# Substitutions in a minibinder against a phage integrase

The target is the core-binding (CB) domain of a Mycobacterium phage integrase.

Target sequence: ITVEEYTKKWIAERDLAGGTKDLYSTHARKRIYPVLGDTPVAEMTPALVRAWWAGMGKQYPTARRHAYNVLRAVMNTAV

Starting minibinder sequence: QTVQERLAVDPVFRRVKRELAARLRERGATEEELAIIRSSSDPEDVAITVLAAARRVAGRPPSDRDTLRLAQRVARIFARSPEGGYRELMRFY

All structures and binding effects here come from computation, not from measurement.

Mutant 1 has asparagine in place of Arg65, which sits in the binder's fifth helix and rests against the target's Pro40. Its predicted interface is likely worse than that of the parent sequence, meaning the best design so far, so Arg65 stays. The mutant cannot be placed reliably on the target, but asparagine may be too short to reach the proline.

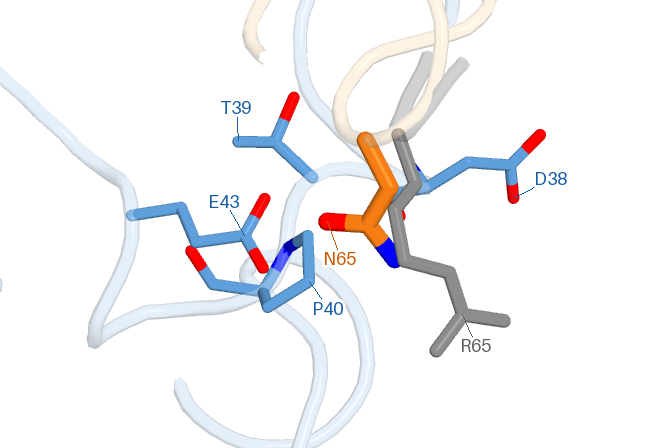
Asparagine (orange) in place of Arg65 (gray), overlaid on the parent's pose, with target Asp38, Thr39, Pro40 and Glu43 in blue. Dashes in these pictures mark polar contacts in a single prediction; the text counts only contacts that most of the models share.

Mutant 2 has phenylalanine in place of Arg56, a residue in the binder's fourth helix that lies against target Gly55. Predicted binding deteriorates, and the substitution is dropped. No dependable model of the complex emerges; perhaps a rigid ring suits this spot less well than a flexible, polar side chain.

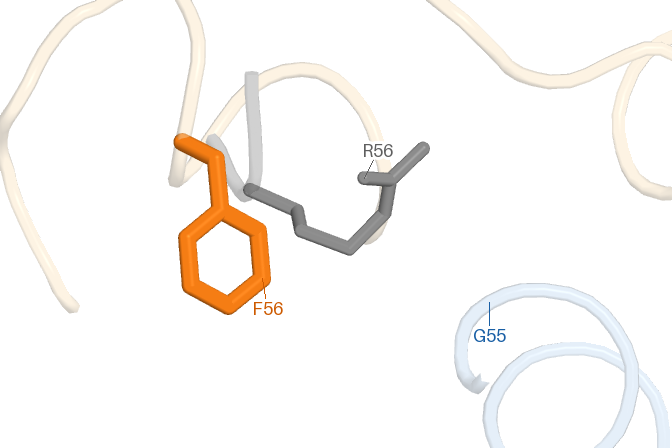
Phenylalanine in place of Arg56, overlaid on the parent's pose near target Gly55.

Mutant 3 puts arginine in place of Leu68, which touches target Thr39 and Leu48 from the binder's fifth helix. It is modelled as a poorer binder, so leucine stays. Its bound position is uncertain, though a charge is plausibly unwelcome beside the target's hydrophobic Leu48.

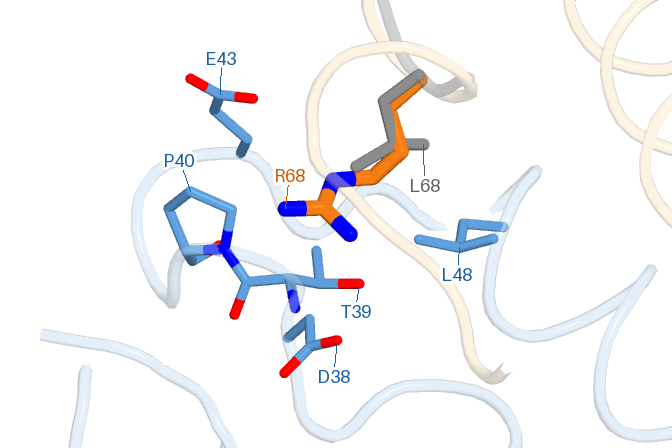
Arginine in place of Leu68, overlaid on the parent's pose near target Thr39, Glu43 and Leu48.

Mutant 4 carries tyrosine in place of Ala52, a fourth-helix residue of the binder that only grazes target Ala51. Binding is expected to increase greatly, and this becomes the parent sequence. The tyrosine settles against target Val35 and Leu48, probably covering a hydrophobic patch that alanine cannot reach. That apparently outweighs two losses: the salt bridge from binder Glu32 to target Lys58, and the contact of binder Leu68 with target Thr39.

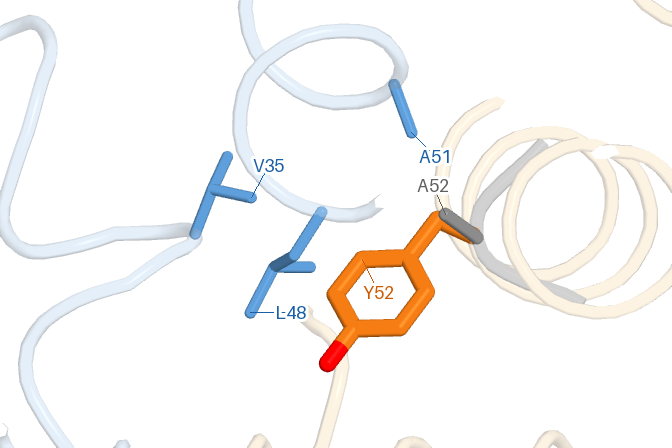
Tyrosine in place of Ala52, with target Val35, Leu48 and Ala51.

Mutant 5 has phenylalanine in place of Asp45, which forms a salt bridge from the binder's fourth helix to target Arg50. The substitution is predicted to reduce affinity sharply and is not kept. There is no trustworthy bound structure to inspect, but an uncharged ring cannot make that bridge, which is the likely cost.

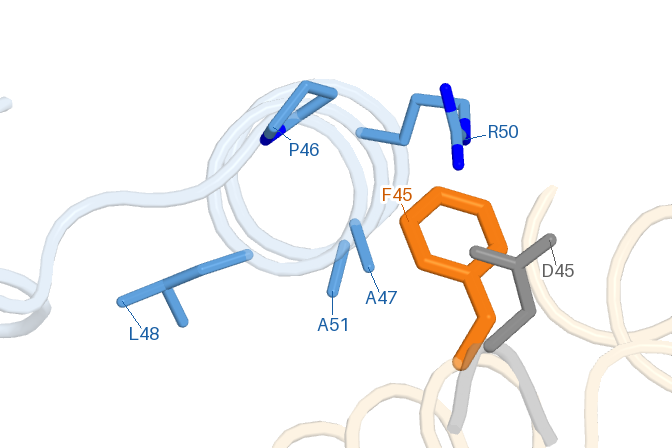
Phenylalanine in place of Asp45, overlaid on the parent's pose near target Ala47, Arg50 and Ala51.

Mutant 6 puts tyrosine in place of the same Asp45, the binder's partner for target Arg50. Here the substitution lowers predicted binding a great deal, and aspartate stays. Tyrosine contacts target Ala47 and Arg50 and hydrogen-bonds to the arginine, which seems a poor exchange for a charge pair. Binder Ile36 also loses touch with target Arg50, as do binder Glu44 and Ile48 with target Ala47.

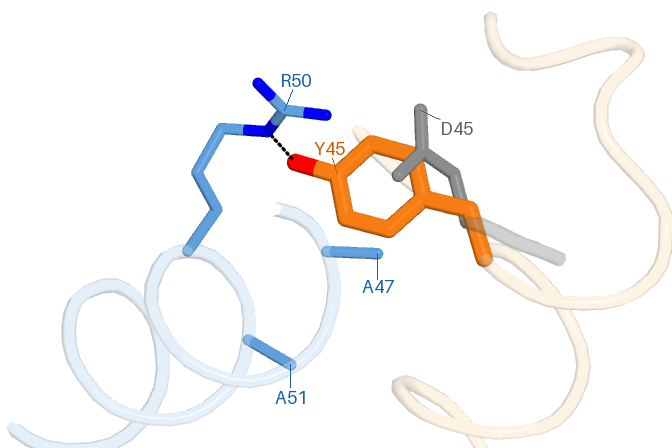
Tyrosine in place of Asp45, with target Ala47, Arg50 and Ala51.

Mutant 7 has serine in place of Arg56, the binder residue lying against target Gly55. The modelled interface is likely far worse than the parent's, so the substitution is discarded. The mutant finds no convincing position on the target. Serine is polar, but it may lack the reach or charge that arginine supplies.

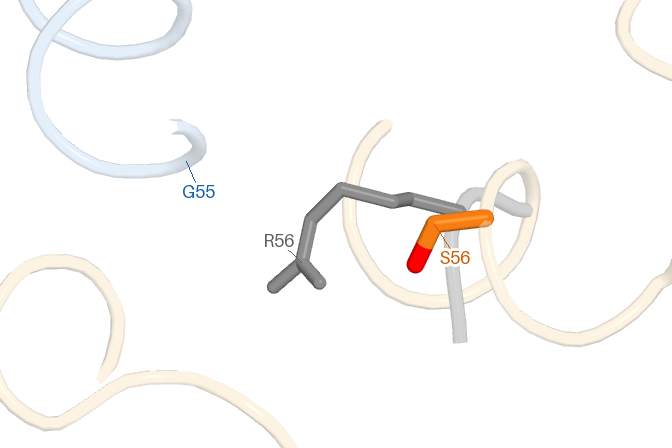
Serine in place of Arg56, overlaid on the parent's pose near target Gly55.

Mutant 8 carries leucine in place of binder Asp45, again changing the residue paired with target Arg50. Computed binding deteriorates severely, and the parent sequence stands. Leucine leans on target Ala47 and Arg50, while binder Arg65 gains contact with target Pro40 and binder Ile36 loses contact with target Arg50. Since leucine roughly shares aspartate's shape, the missing charge is the likeliest cause.

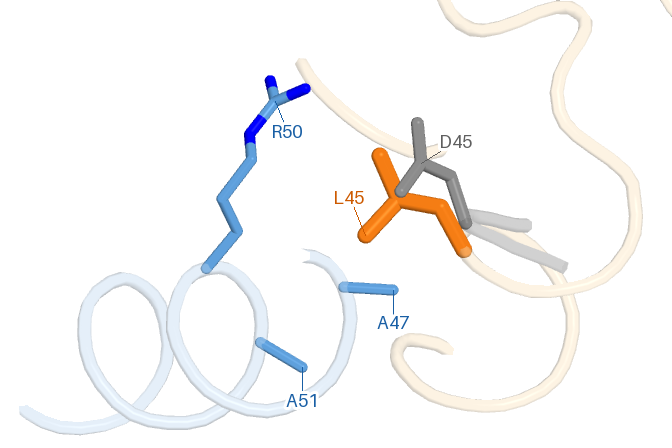
Leucine in place of Asp45, with target Ala47, Arg50 and Ala51.

Mutant 9 has arginine in place of Gln72, a residue in the binder's fifth helix with no consistent target contact. It behaves as an improved binder in the prediction and becomes the parent sequence, with Tyr52 retained. The arginine forms a salt bridge with target Glu43 and a hydrogen bond to its backbone, and binder Arg65 picks up contact with target Pro40. Length and positive charge together probably bring Glu43 within reach.

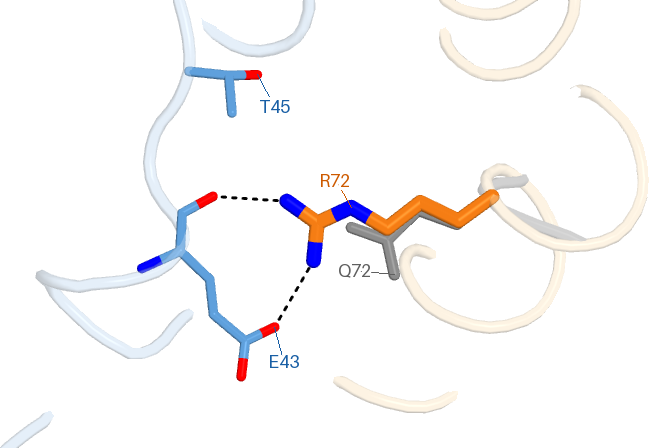
Arginine in place of Gln72, with target Glu43 and Thr45.

Mutant 10 puts glutamate in place of the binder's new Arg72, which holds both the side chain and backbone of target Glu43. Binding is expected to decrease steeply, so arginine stays. Glutamate makes no lasting target contact and is probably repelled by Glu43. Elsewhere, binder Thr30 loses contact with target Gly55, and new packing and hydrogen bonds between binder Asp64 and target Thr39 do not make up the difference.

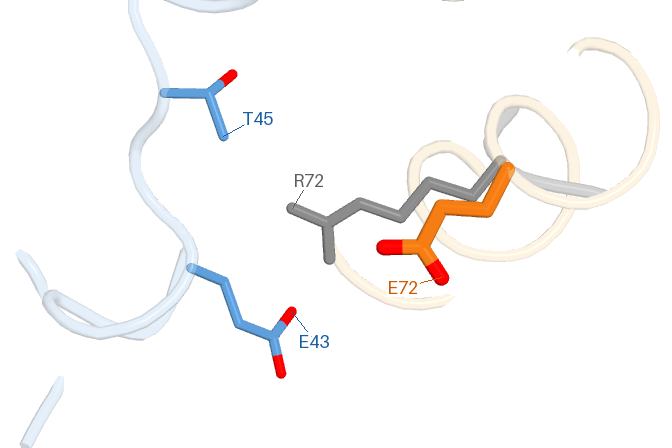
Glutamate in place of Arg72, with target Glu43 and Thr45.

Mutant 11 has aspartate in place of Glu44, which rests on target Ala47 from the binder's fourth helix. Incorporating it reduces predicted affinity, and it is left behind. Aspartate only brushes Ala47, although binder Glu32 regains its salt bridge to target Lys58. With the charge unchanged, glutamate's extra methylene group seems to be what matters.

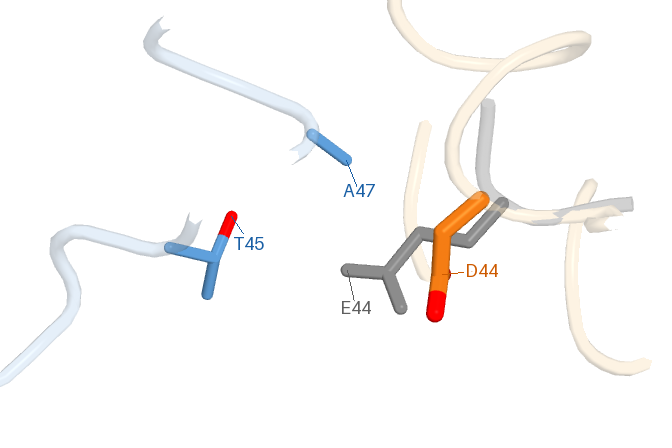
Aspartate in place of Glu44, with target Thr45 and Ala47.

Mutant 12 carries asparagine in place of Glu32, which sits in the binder's third helix, touches target Ala54 and Lys58, and forms a salt bridge with target Arg64. This lowers modelled binding greatly, so Glu32 stays. The binder docks differently, with asparagine against the target's Tyr68 and Arg72 and hydrogen-bonded to its Asn69. The shift suggests that glutamate helps anchor the parent's orientation.

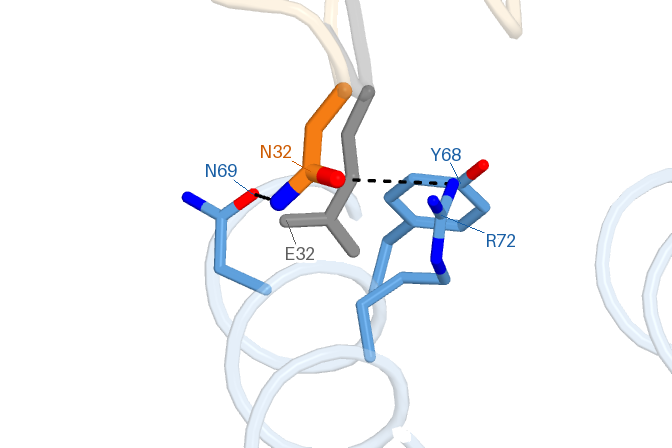
Asparagine in place of Glu32, with the parent overlaid on the mutant's pose near target Tyr68, Asn69 and Arg72.

Mutant 13 has asparagine in place of Ser63, a binder loop residue that touches target Val35 and Leu36 and shares a backbone-to-backbone hydrogen bond with Val35. The predicted interface is likely about equal to that of the parent sequence, which is retained. Asparagine hydrogen-bonds to the target backbone at Tyr33, Gly37 and Asp38 and lies against Pro34, Val35, Gly37 and Asp38. These contacts bring no clear gain, perhaps because they merely replace bonds to water and the contacts serine makes.

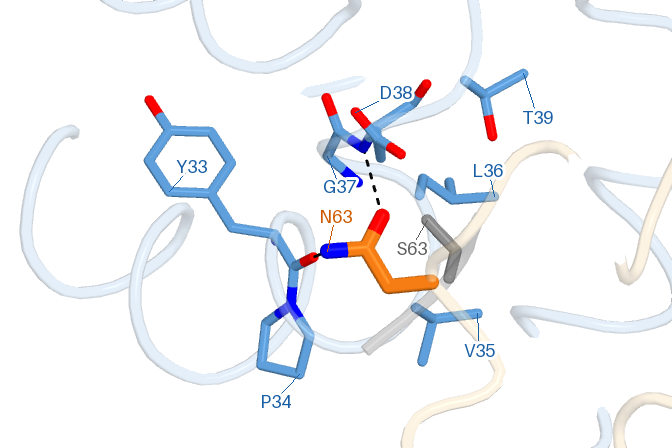
Asparagine in place of Ser63, with target residues Tyr33 through Thr39.

Mutant 14 puts tyrosine in place of binder Arg56, which in the current parent only skims target Gly55. Predicted binding deteriorates drastically, and arginine is kept. No reliable bound arrangement appears, just as with phenylalanine and serine. So light a contact does not explain so large a loss.

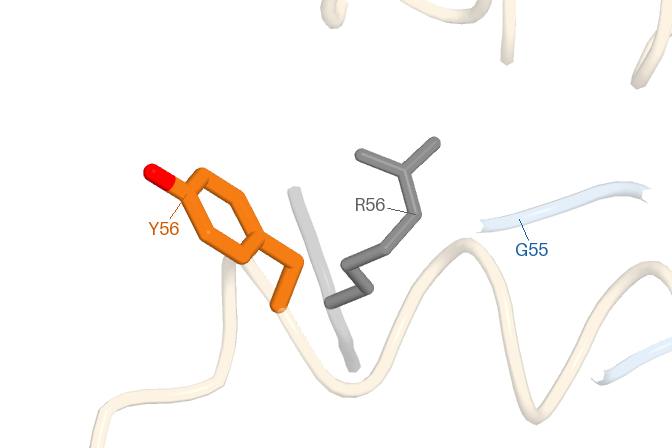
Tyrosine in place of Arg56, overlaid on the parent's pose near target Gly55.

Mutant 15 has glutamate in place of Asp45, the binder's side of the salt bridge with target Arg50. It is modelled as an improved binder, and Glu45 joins Tyr52 and Arg72 in the parent sequence. Glutamate keeps the bridge and adds contact with target Ala47, which binder Ile48 gives up. Binder Asp64 also meets target Val35, though it comes close to the like charge of target Asp38. The longer side chain probably helps by adding packing while preserving the charge pair.

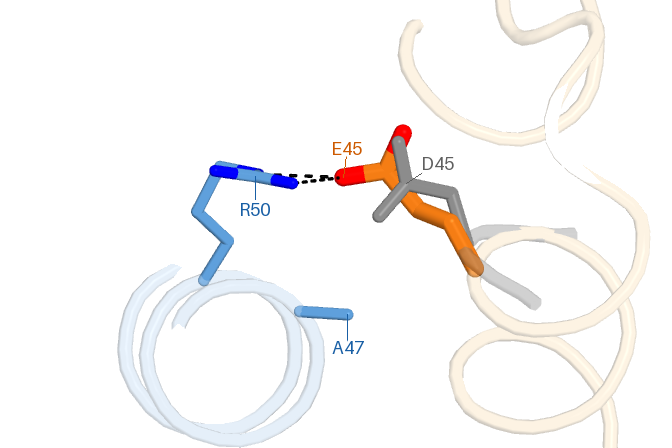
Glutamate in place of Asp45, with target Ala47 and Arg50.

Mutant 16 carries glycine in place of Tyr52, the binder's ring over target Val35 and Leu48. Binding is expected to fall far below the parent's, so tyrosine stays. Glycine has no stable target contact, and binder Arg55 loses its hydrogen bond to the backbone of target Pro34, although binder Leu68 gains contact with target Glu43. The uncovered hydrophobic patch is the likely cause, and glycine may also loosen the helix.

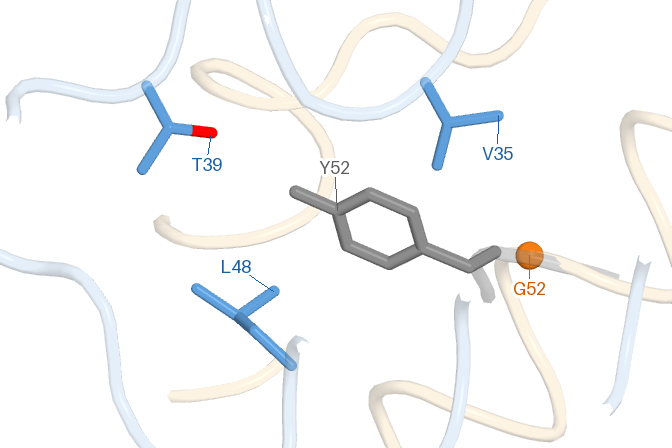
Glycine in place of Tyr52, with target Val35, Thr39 and Leu48.

Mutant 17 has tyrosine in place of binder Arg72, which grips target Glu43 through a salt bridge and a hydrogen bond to its backbone. The substitution is predicted to reduce affinity and is not adopted. Tyrosine makes only glancing contact with target Glu43 and Thr45, suggesting that bulk cannot stand in for positive charge.

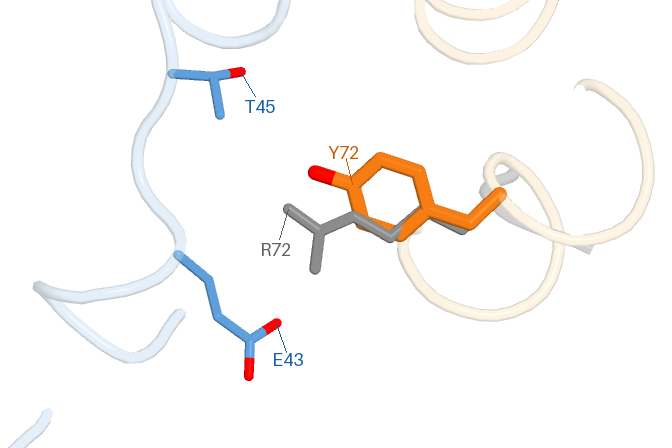
Tyrosine in place of Arg72, with target Glu43 and Thr45.

Mutant 18 puts arginine in place of Ala79, which lies in the binder's fifth helix without any persistent target contact. Here computed binding holds roughly steady, and the parent sequence is unchanged. Arginine finds no regular partner either, presumably because this position is too far from the target.

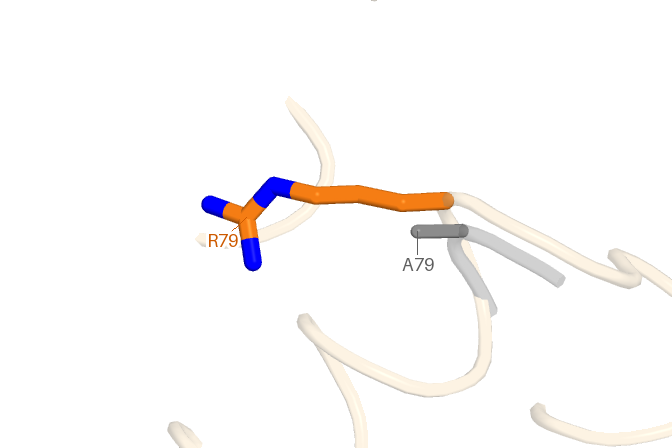
Arginine in place of Ala79, with no target residue near enough to be drawn.

The best design overall is mutant 15, which is predicted to bind far better than the starting sequence. It carries tyrosine in place of Ala52, arginine in place of Gln72 and glutamate in place of Asp45.

Final sequence: QTVQERLAVDPVFRRVKRELAARLRERGATEEELAIIRSSSDPEEVAITVLYAARRVAGRPPSDRDTLRLARRVARIFARSPEGGYRELMRFY

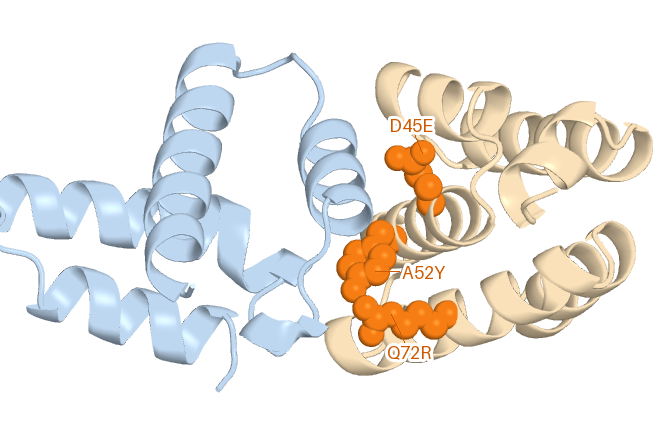
The whole final complex, with the target in pale blue, the binder in pale orange and the substituted Glu45, Tyr52 and Arg72 side chains as orange spheres.

For this target, the predictions favor a binder that covers a hydrophobic patch and pairs up the charges around it. A large side chain at binder position 52, here tyrosine, covers target Val35 and Leu48, with binder Ile48 alongside. Target Arg50 calls for an acid at binder position 45, preferably glutamate. Target Glu43 is best met by arginine at position 72, and target Arg64 by glutamate at position 32.

The predictions also favor keeping the binder's Glu44, Arg56, Arg65 and Leu68. In the final model, Arg56 hydrogen-bonds to the backbone of target Gly55, which may partly explain its sensitivity, and Arg65 lies against target Asp38 and Pro40. Binder Thr30, Arg55 and Asp64 add further hydrogen bonds to the target backbone, and binder Glu33 rests on target Ala54 and Gly55, though no mutant tests these residues.

The changes to avoid, by these predictions, are uncharged residues at binder positions 32 and 45, an acid or a ring at 72, a tiny side chain at 52, a ring or serine at 56, arginine at 68, and shorter side chains at 44 and 65. Positions 63 and 79 look more forgiving, although each is tested with only one substitution.